User: The target is LPS export ABC transporter periplasmic protein LptC, from Halieaceae bacterium.

Target sequence: MSVSFWRTLSPSTPVFEIKDGDRSVVESYVTGGTRTQFSHTGAASEIMQIGSAERQLGSQVTALKSIRYQTQGDDDLRWNIKAEAGVLYERTNELALQDGVTVYEATNQATLNTETMLLNMDQKRAEGHDTVLLTGRGSKTTGAGFELDLVANTATVKGNVKTQYE

Starting minibinder: MLEDLRFEISNEDASSASVRLTGPDVTIDIEIDDGYVKIKFSDPAKGQRYELSFRARGDSLEDQLKVALAFARLFFRPFRPR

Predicted structure:
């Protein structure tokens, strides 16, 4: 947590002071957040946008609202993930998305819809164990779970898989 | 590691500041202007470069800086062991 400083302008390690003036247990709160990771070429390789983020006192997780996540597969930012709410797990760099998740893959114009999803932002892999609907190019596939590999650009639907061609 | 960071701050008025954290392997730049925060992180040895922006809740520059540092820690993971 703390970062040690050796300059006199910061004579002690910066300390997060928790303001608990009444009933609030919130340590920090921000709005309108954007995080951009850049590749070696200087182009954006990952973008996370949040409407708000809140970290509670004594918690190792951060609650997020209005999340949009874009990342490269093998070229452009072709993966787009949206959710109304989520939780960031700091230790594992995992984003547990909830309250309706939409994944859009731009190259194949494919859409995956589900209720929750666990995204590992280090490995660029996602999974879910809820009913999933994958639609695109005249077909609909349903299943009881899924896995995404955002590096290999694959989506796998699992469990009672049914495909309808339209 | 981030334990060996050198800290530099410049303050132009009551609502704005620039903070630079410099170590042998990393640089973190924080700019705050009237609650608007921009943070740049660079670790060339690990091939990592990030930018983060947001509006920090807080009535004073000091409170806004505390929020910025808390969120920099969460998003850039500069202090995680490994």
């Amino acid at each position: 947590m703390s970062v040690s400083f050796w300059r006199t302008l910061s004579p002690s390690t910066p300390v997060f002071e928790i303001k608990d003036g009444d009933r609030s247990v919130v340590e920090s709160y921000v709005t309108g957040g954007t995080r951009t990771q850049f590749s070696h070429t200087g182009a954006a390789s990952e973008i996370m946008q949040i409407g708000s983020a809140e970290r509670q006192l004594g918690s190792q997780v951060t609650a997020l609202k209005s999340i949009r996540y874009q990342t490269q597969g093998d070229d452009d930012l072709r993966w787009n993930i949206k959710a109304e709410a989520g939780v960031l797990y700091e230790r594992t760099n995992e984003l547990a998305l909830q309250d309706g998740v939409t994944v859009y893959e731009a190259t194949n114009q494919a859409t995956l819809n589900t209720e929750t999803m666990l995204l590992n932002m280090d490995q660029k892999r996602a999974e879910g164990h809820d009913t999933v609907l994958l639609t695109g190019r005249g077909s609909k596939t349903t299943g009881a779970g899924f896995e995404l590999d955002l590096v290999a650009n694959t989506a796998t639907v699992k469990g009672n898989v049914k495909t309808q061609y339209e | 590691m981030l334990e060996d960071l050198r800290f530099e701050i410049s303050n132009e008025d009551a609502s704005s500041a620039s903070v630079r954290l410099t170590g042998p392997d990393v640089t973190i730049d924080i700019e705050i202007d009237d609650g608007y925060v921009k943070i740049k992180f660079s670790d060339p040895a690990k091939g990592q470069r990030y930018e983060l922006s947001f509006r920090a809740r807080g009535d004073s520059l000091e409170d806004q800086l505390k929020v910025a540092l808390a969120f920099a820690r969460l998003f850039f993971r500069p202090f995680r062991p490994r």

Reply: All structures and binding outcomes here are predictions, with no affinity measurements behind them.

User: What does R80->I do to the binder?

Reply: Predicted binding is about the same. The loop arginine lies against target R91 and hydrogen-bonds to the backbone of target E90 and R91. Isoleucine loses these contacts and the binder repositions, so they seem dispensable at this stage.

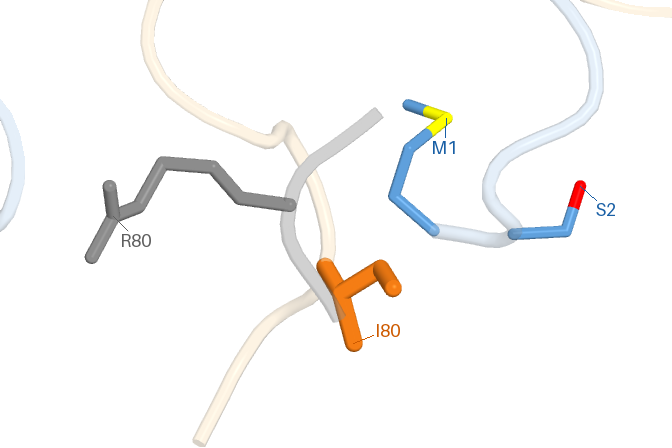
R80->I near target M1 and S2, with the old binder overlaid on the new pose (old side chain gray, new orange, target blue). In every panel, a dashed line is a polar contact in that particular model; the discussion ignores those that don't recur across predictions.

User: And F54->L + R77->A + R80->M?

Reply: Predicted binding is weaker. L54 still meets target V30 from strand 5, but the loop lets go: A77 gives up contact with target N93 and a salt bridge to target D122, and M80 finds no partner. No single replacement can be blamed.

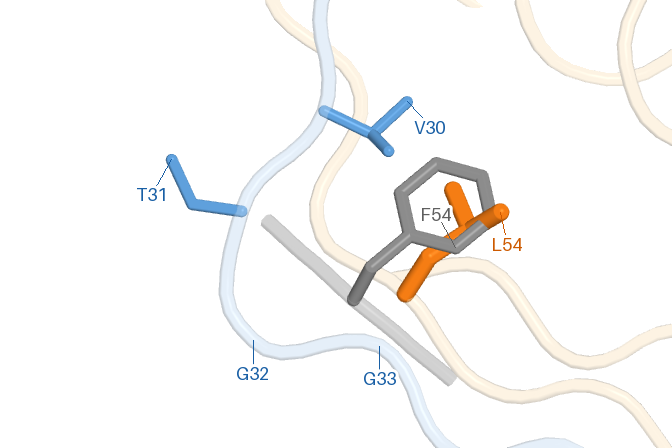
F54->L beside target V30, T31, G32 and G33.

User: What about L52->E + V67->L + F71->I?

Reply: This mutant is less likely to bind, by the model. E52 adds a salt bridge to target R35, and L67, like valine, only grazes the target. However, I71 loses the helix phenylalanine's contacts with target S28, Y29, V30 and A53. Removing that broad ring plausibly costs more than the charge pair returns, though neither is tested alone.

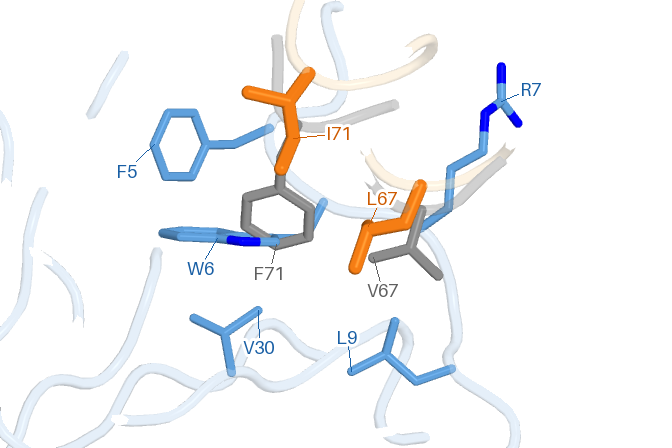
F71->I and V67->L, overlaid on the new pose, with target F5, W6, R7, L9 and V30.

User: How does L5->R + E51->Q + A56->G fare?

Reply: It is predicted to destabilize the complex. Position 5 stays off the interface, Q51 keeps the backbone hydrogen bond to target T36 and contact with target F38, and G56 still brushes target Y29 and V30. These contacts don't explain the loss, although glycine can loosen a strand.

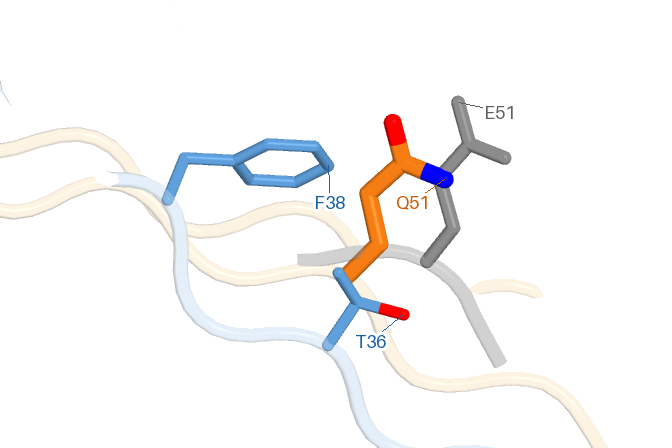
E51->Q beside target T36 and F38.

User: What happens with R77->P?

Reply: Predicted binding is stronger, and this mutant becomes the incumbent. The loop residue leaves target N93 and D122 to rest against target R35. As the binder resettles, its F75 reaches target I50 and L88, its R80 meets target N93, and its R73 moves away from the like-charged target R55. Proline's rigid ring may hold the loop in a shape that seats the neighboring helix better.

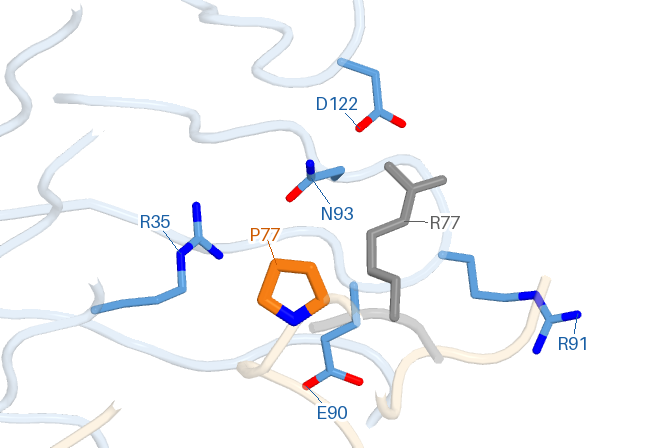
R77->P with target R35, E90, R91, N93 and D122.

User: On that background, R6->E + S53->T + L74->V?

Reply: The model makes this more likely to bind, so it is the new incumbent. E6 makes no lasting contact, T53 keeps the backbone bond to target T34, and V74, like leucine, sits against target R55 and E90. The gains appear elsewhere as the binder moves: its I9, L65 and F71 meet target W6, F5 and I50, respectively. This added hydrophobic contact may be what helps, but the credit belongs to the set.

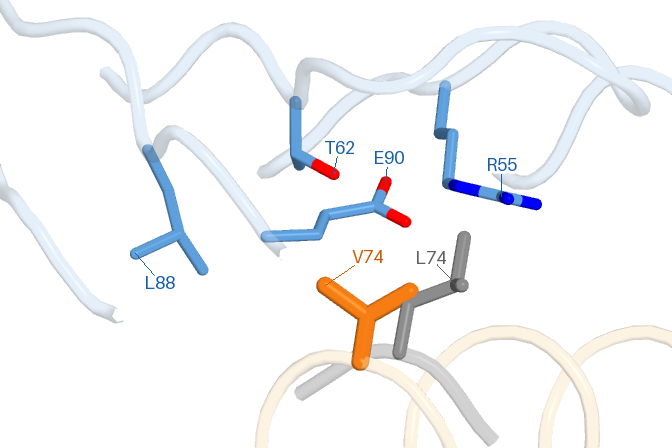
L74->V among target R55, T62, L88 and E90.

User: What does Y50->I do?

Reply: Predicted binding is weaker than the incumbent's. The strand residue keeps target Q37 and adds target R35, but the binder shifts: its F71 and F75 both leave target I50, and its L65 leaves target F5. New helix contacts form, yet tyrosine seems to support the better arrangement.

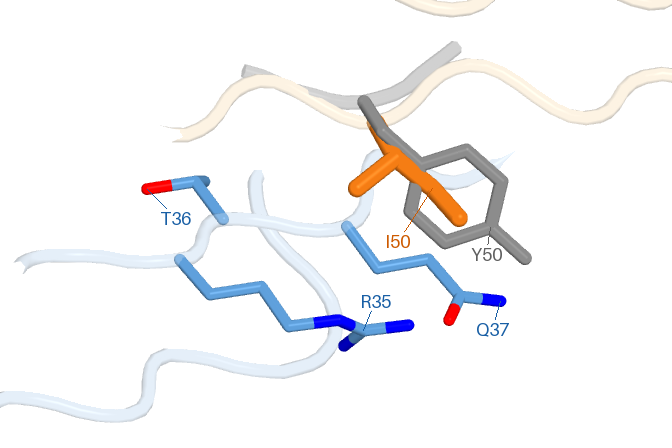
Y50->I beside target R35, T36 and Q37.

User: And S10->L?

Reply: It is predicted to destabilize the complex. Neither side chain engages the target from strand 1, so the effect is presumably indirect. Among several rearrangements, binder F71 loses target I50 and binder F75 loses its side-chain contact with target R35.

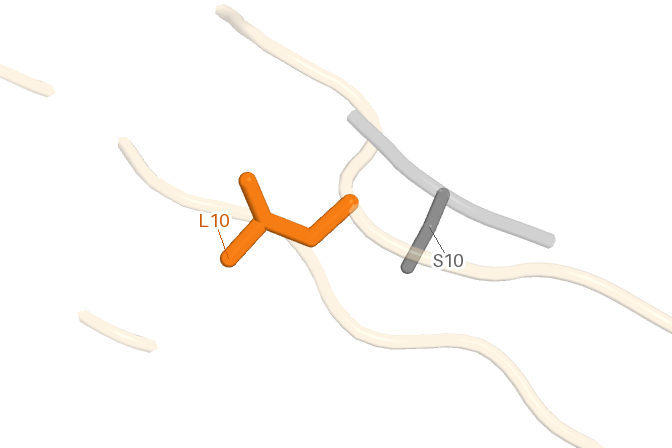
S10->L, overlaid on the new pose, with no target residue close enough to show.

User: How about F54->M?

Reply: Predicted binding is essentially unchanged. Methionine covers target V30 as phenylalanine does, suggesting that a flexible hydrophobic chain serves as well as a ring here.

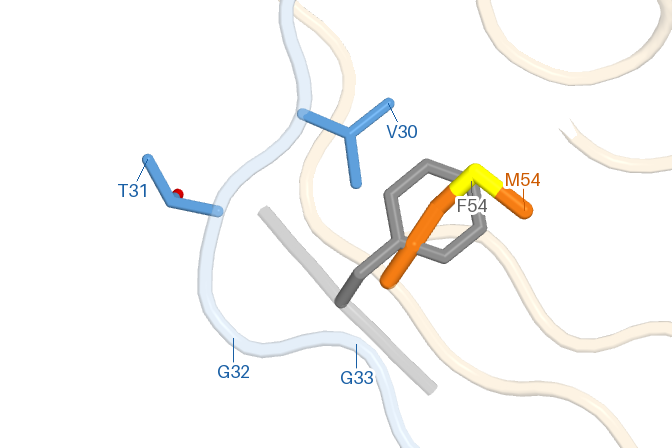
F54->M beside target V30, T31, G32 and G33.

User: What comes of L2->M + F79->H + R80->Y?

Reply: This mutant is far less likely to bind, by the model. M2 loses target S10, and H79 only skims target R91. Y80 gives up target N93 and the salt bridge that R80 now makes with target D122. Binder I9, L65 and F71 also lose target W6, F5 and I50. The arginine may matter more in this incumbent than at the start, but its effect isn't isolated.

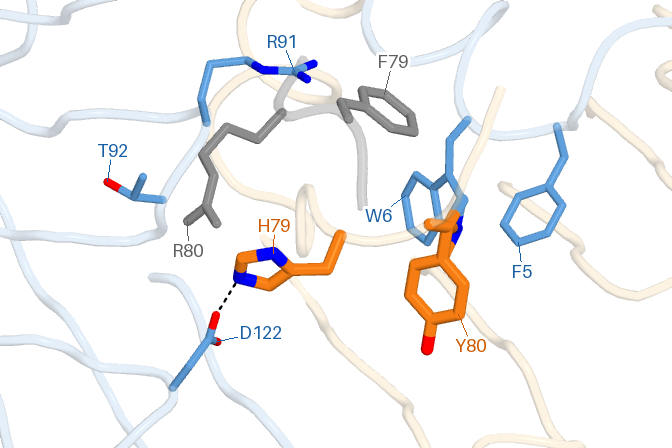
R80->Y and F79->H, overlaid on the new pose, with target F5, W6, R91, T92 and D122.

User: What about F7->L?

Reply: The complex is predicted to be about as stable. Neither residue holds the target from this strand 1 position, and binder L65 slips off target F5 at no evident cost.

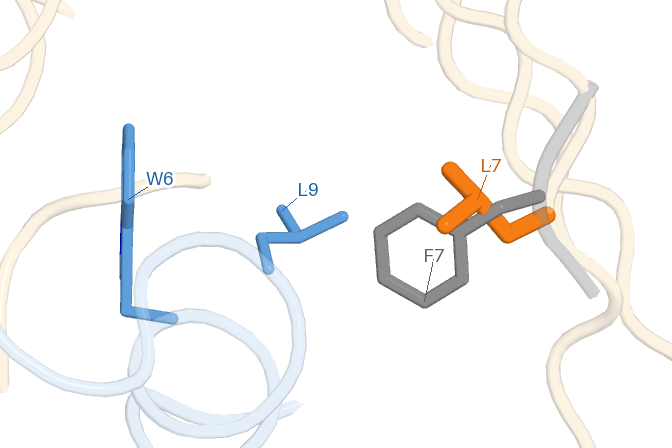
F7->L near target W6 and L9.

User: And A17->L?

Reply: Predicted binding holds level. This strand 2 position stays clear of the target, and the binder adjusts, parting its I9 from target W6. That contact alone appears expendable.

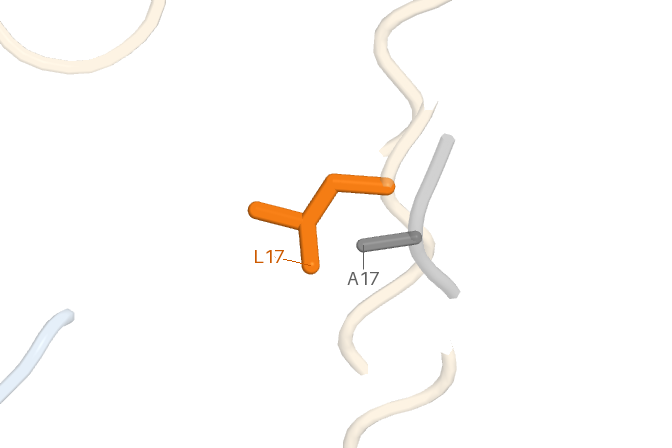
A17->L, with no target residue close enough to show.

User: How does V74->E + F75->Q + R80->Q fare?

Reply: Predicted binding is much weaker. E74 forms a salt bridge with target R55 but also sits near the negative target E90. Q75 loses phenylalanine's packing against target R35, M48 and I50, along with the backbone hydrogen bond to R35, and Q80 loses target N93 and D122. Repulsion, an uncovered hydrophobic patch and the broken salt bridge could all contribute.

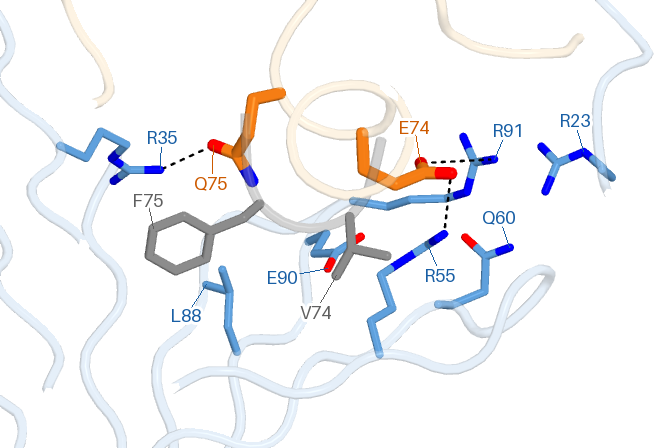
F75->Q and V74->E, overlaid on the new pose, with target R23, R35, R55, Q60, L88, E90 and R91.

User: What does F7->Y do?

Reply: It is about as likely to bind, by the model. Tyrosine reaches target W6 and R7, which phenylalanine does not, but the extra contact brings no clear benefit.

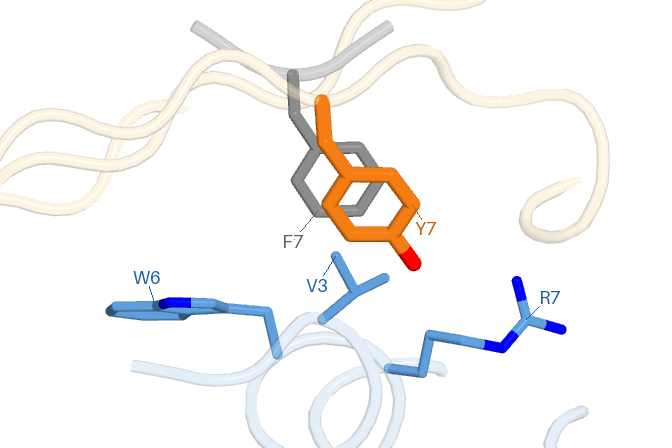
F7->Y beside target V3, W6 and R7.

User: And L2->I?

Reply: Predicted binding scarcely changes. The binder moves and this loop residue loses target S10, a contact that seems to contribute little.

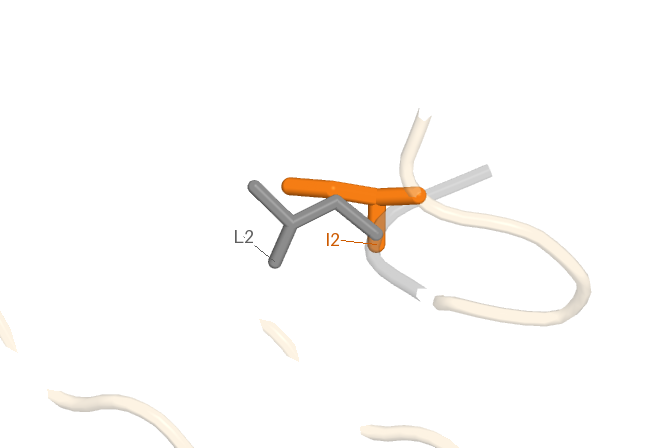
L2->I, overlaid on the new pose, with no target residue close enough to show.

User: What about going back with T53->S?

Reply: The predicted effect is neutral. Both residues bond to target T34 through the backbone, which needs no particular side chain. Threonine's methyl group is therefore unlikely to explain the earlier gain, and the incumbent keeps T53.

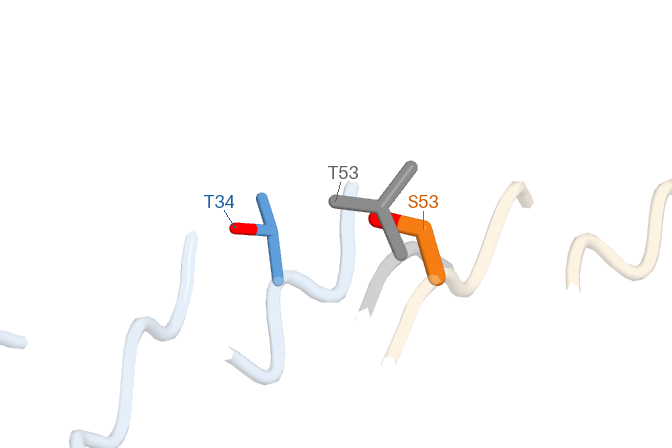
T53->S beside target T34.

User: How about L2->R?

Reply: Predicted binding is again similar. Arginine also drops the contact with target S10, so this position appears to tolerate even a charge.

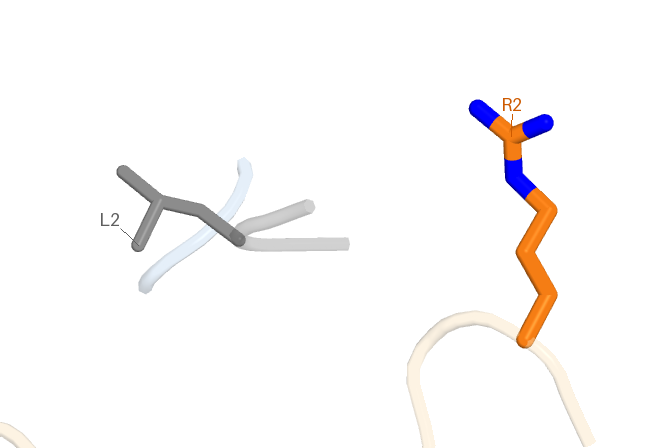
L2->R, overlaid on the new pose, with no target residue close enough to show.

User: What happens with V74->K?

Reply: It is predicted to destabilize the complex greatly. Lysine still lies against target R55 and E90, but brings a positive charge close to R55 without forming a salt bridge to E90. Taken with the glutamate mutant, this suggests that either charge meets a repelling neighbor here, which valine and leucine avoid.

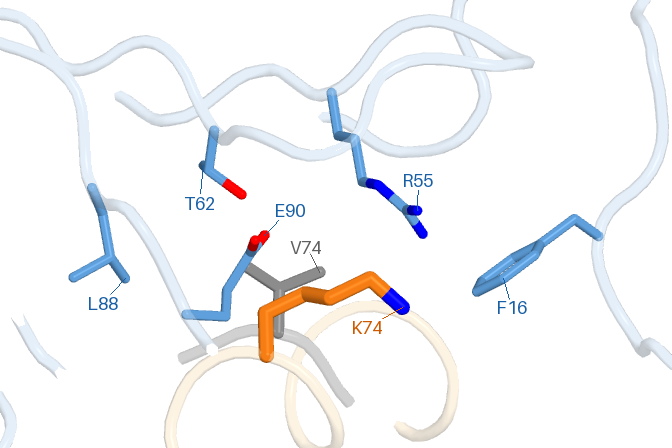
V74->K among target F16, R55, T62, L88 and E90.

User: Which design is best overall?

Reply: The incumbent, carrying R6->E + S53->T + L74->V + R77->P. Its predicted binding is far stronger than the starting design's, and its interface is modelled with confidence.

Final sequence: MLEDLEFEISNEDASSASVRLTGPDVTIDIEIDDGYVKIKFSDPAKGQRYELTFRARGDSLEDQLKVALAFARVFFPPFRPR

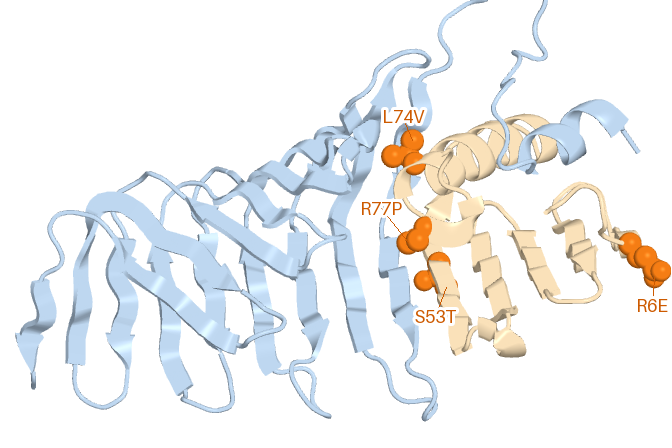
The final complex, with the target pale blue, the binder pale orange and side chains that differ from the start as orange spheres.

User: What does this target want from a binder?

Reply: The predictions favor a strand paired with the target's own: binder R49, E51, T53, R55 and R57 make backbone hydrogen bonds to target F38, T36, T34, T31 and Y29. Along it, tyrosine is preferred to isoleucine at 50, serine or threonine suits 53, and phenylalanine or methionine suits 54.

On the binder's helix, they favor large hydrophobic rings at 71 and 75, covering target V30, R35, M48, I50 and A53, although both are only replaced in combinations. Position 74 wants an uncharged side chain such as valine between target R55 and E90. In the following loop, proline is favored at 77, and arginine at 80 is worth keeping for its modelled salt bridge to target D122.

Hydrophobic contacts with target F5, W6 and L9 extend the interface, but some can be lost individually, and binder positions 2, 7 and 17 are tolerant. The predictions argue against a charge at 74, leucine at 10, and giving up aromatic packing while adding a salt bridge.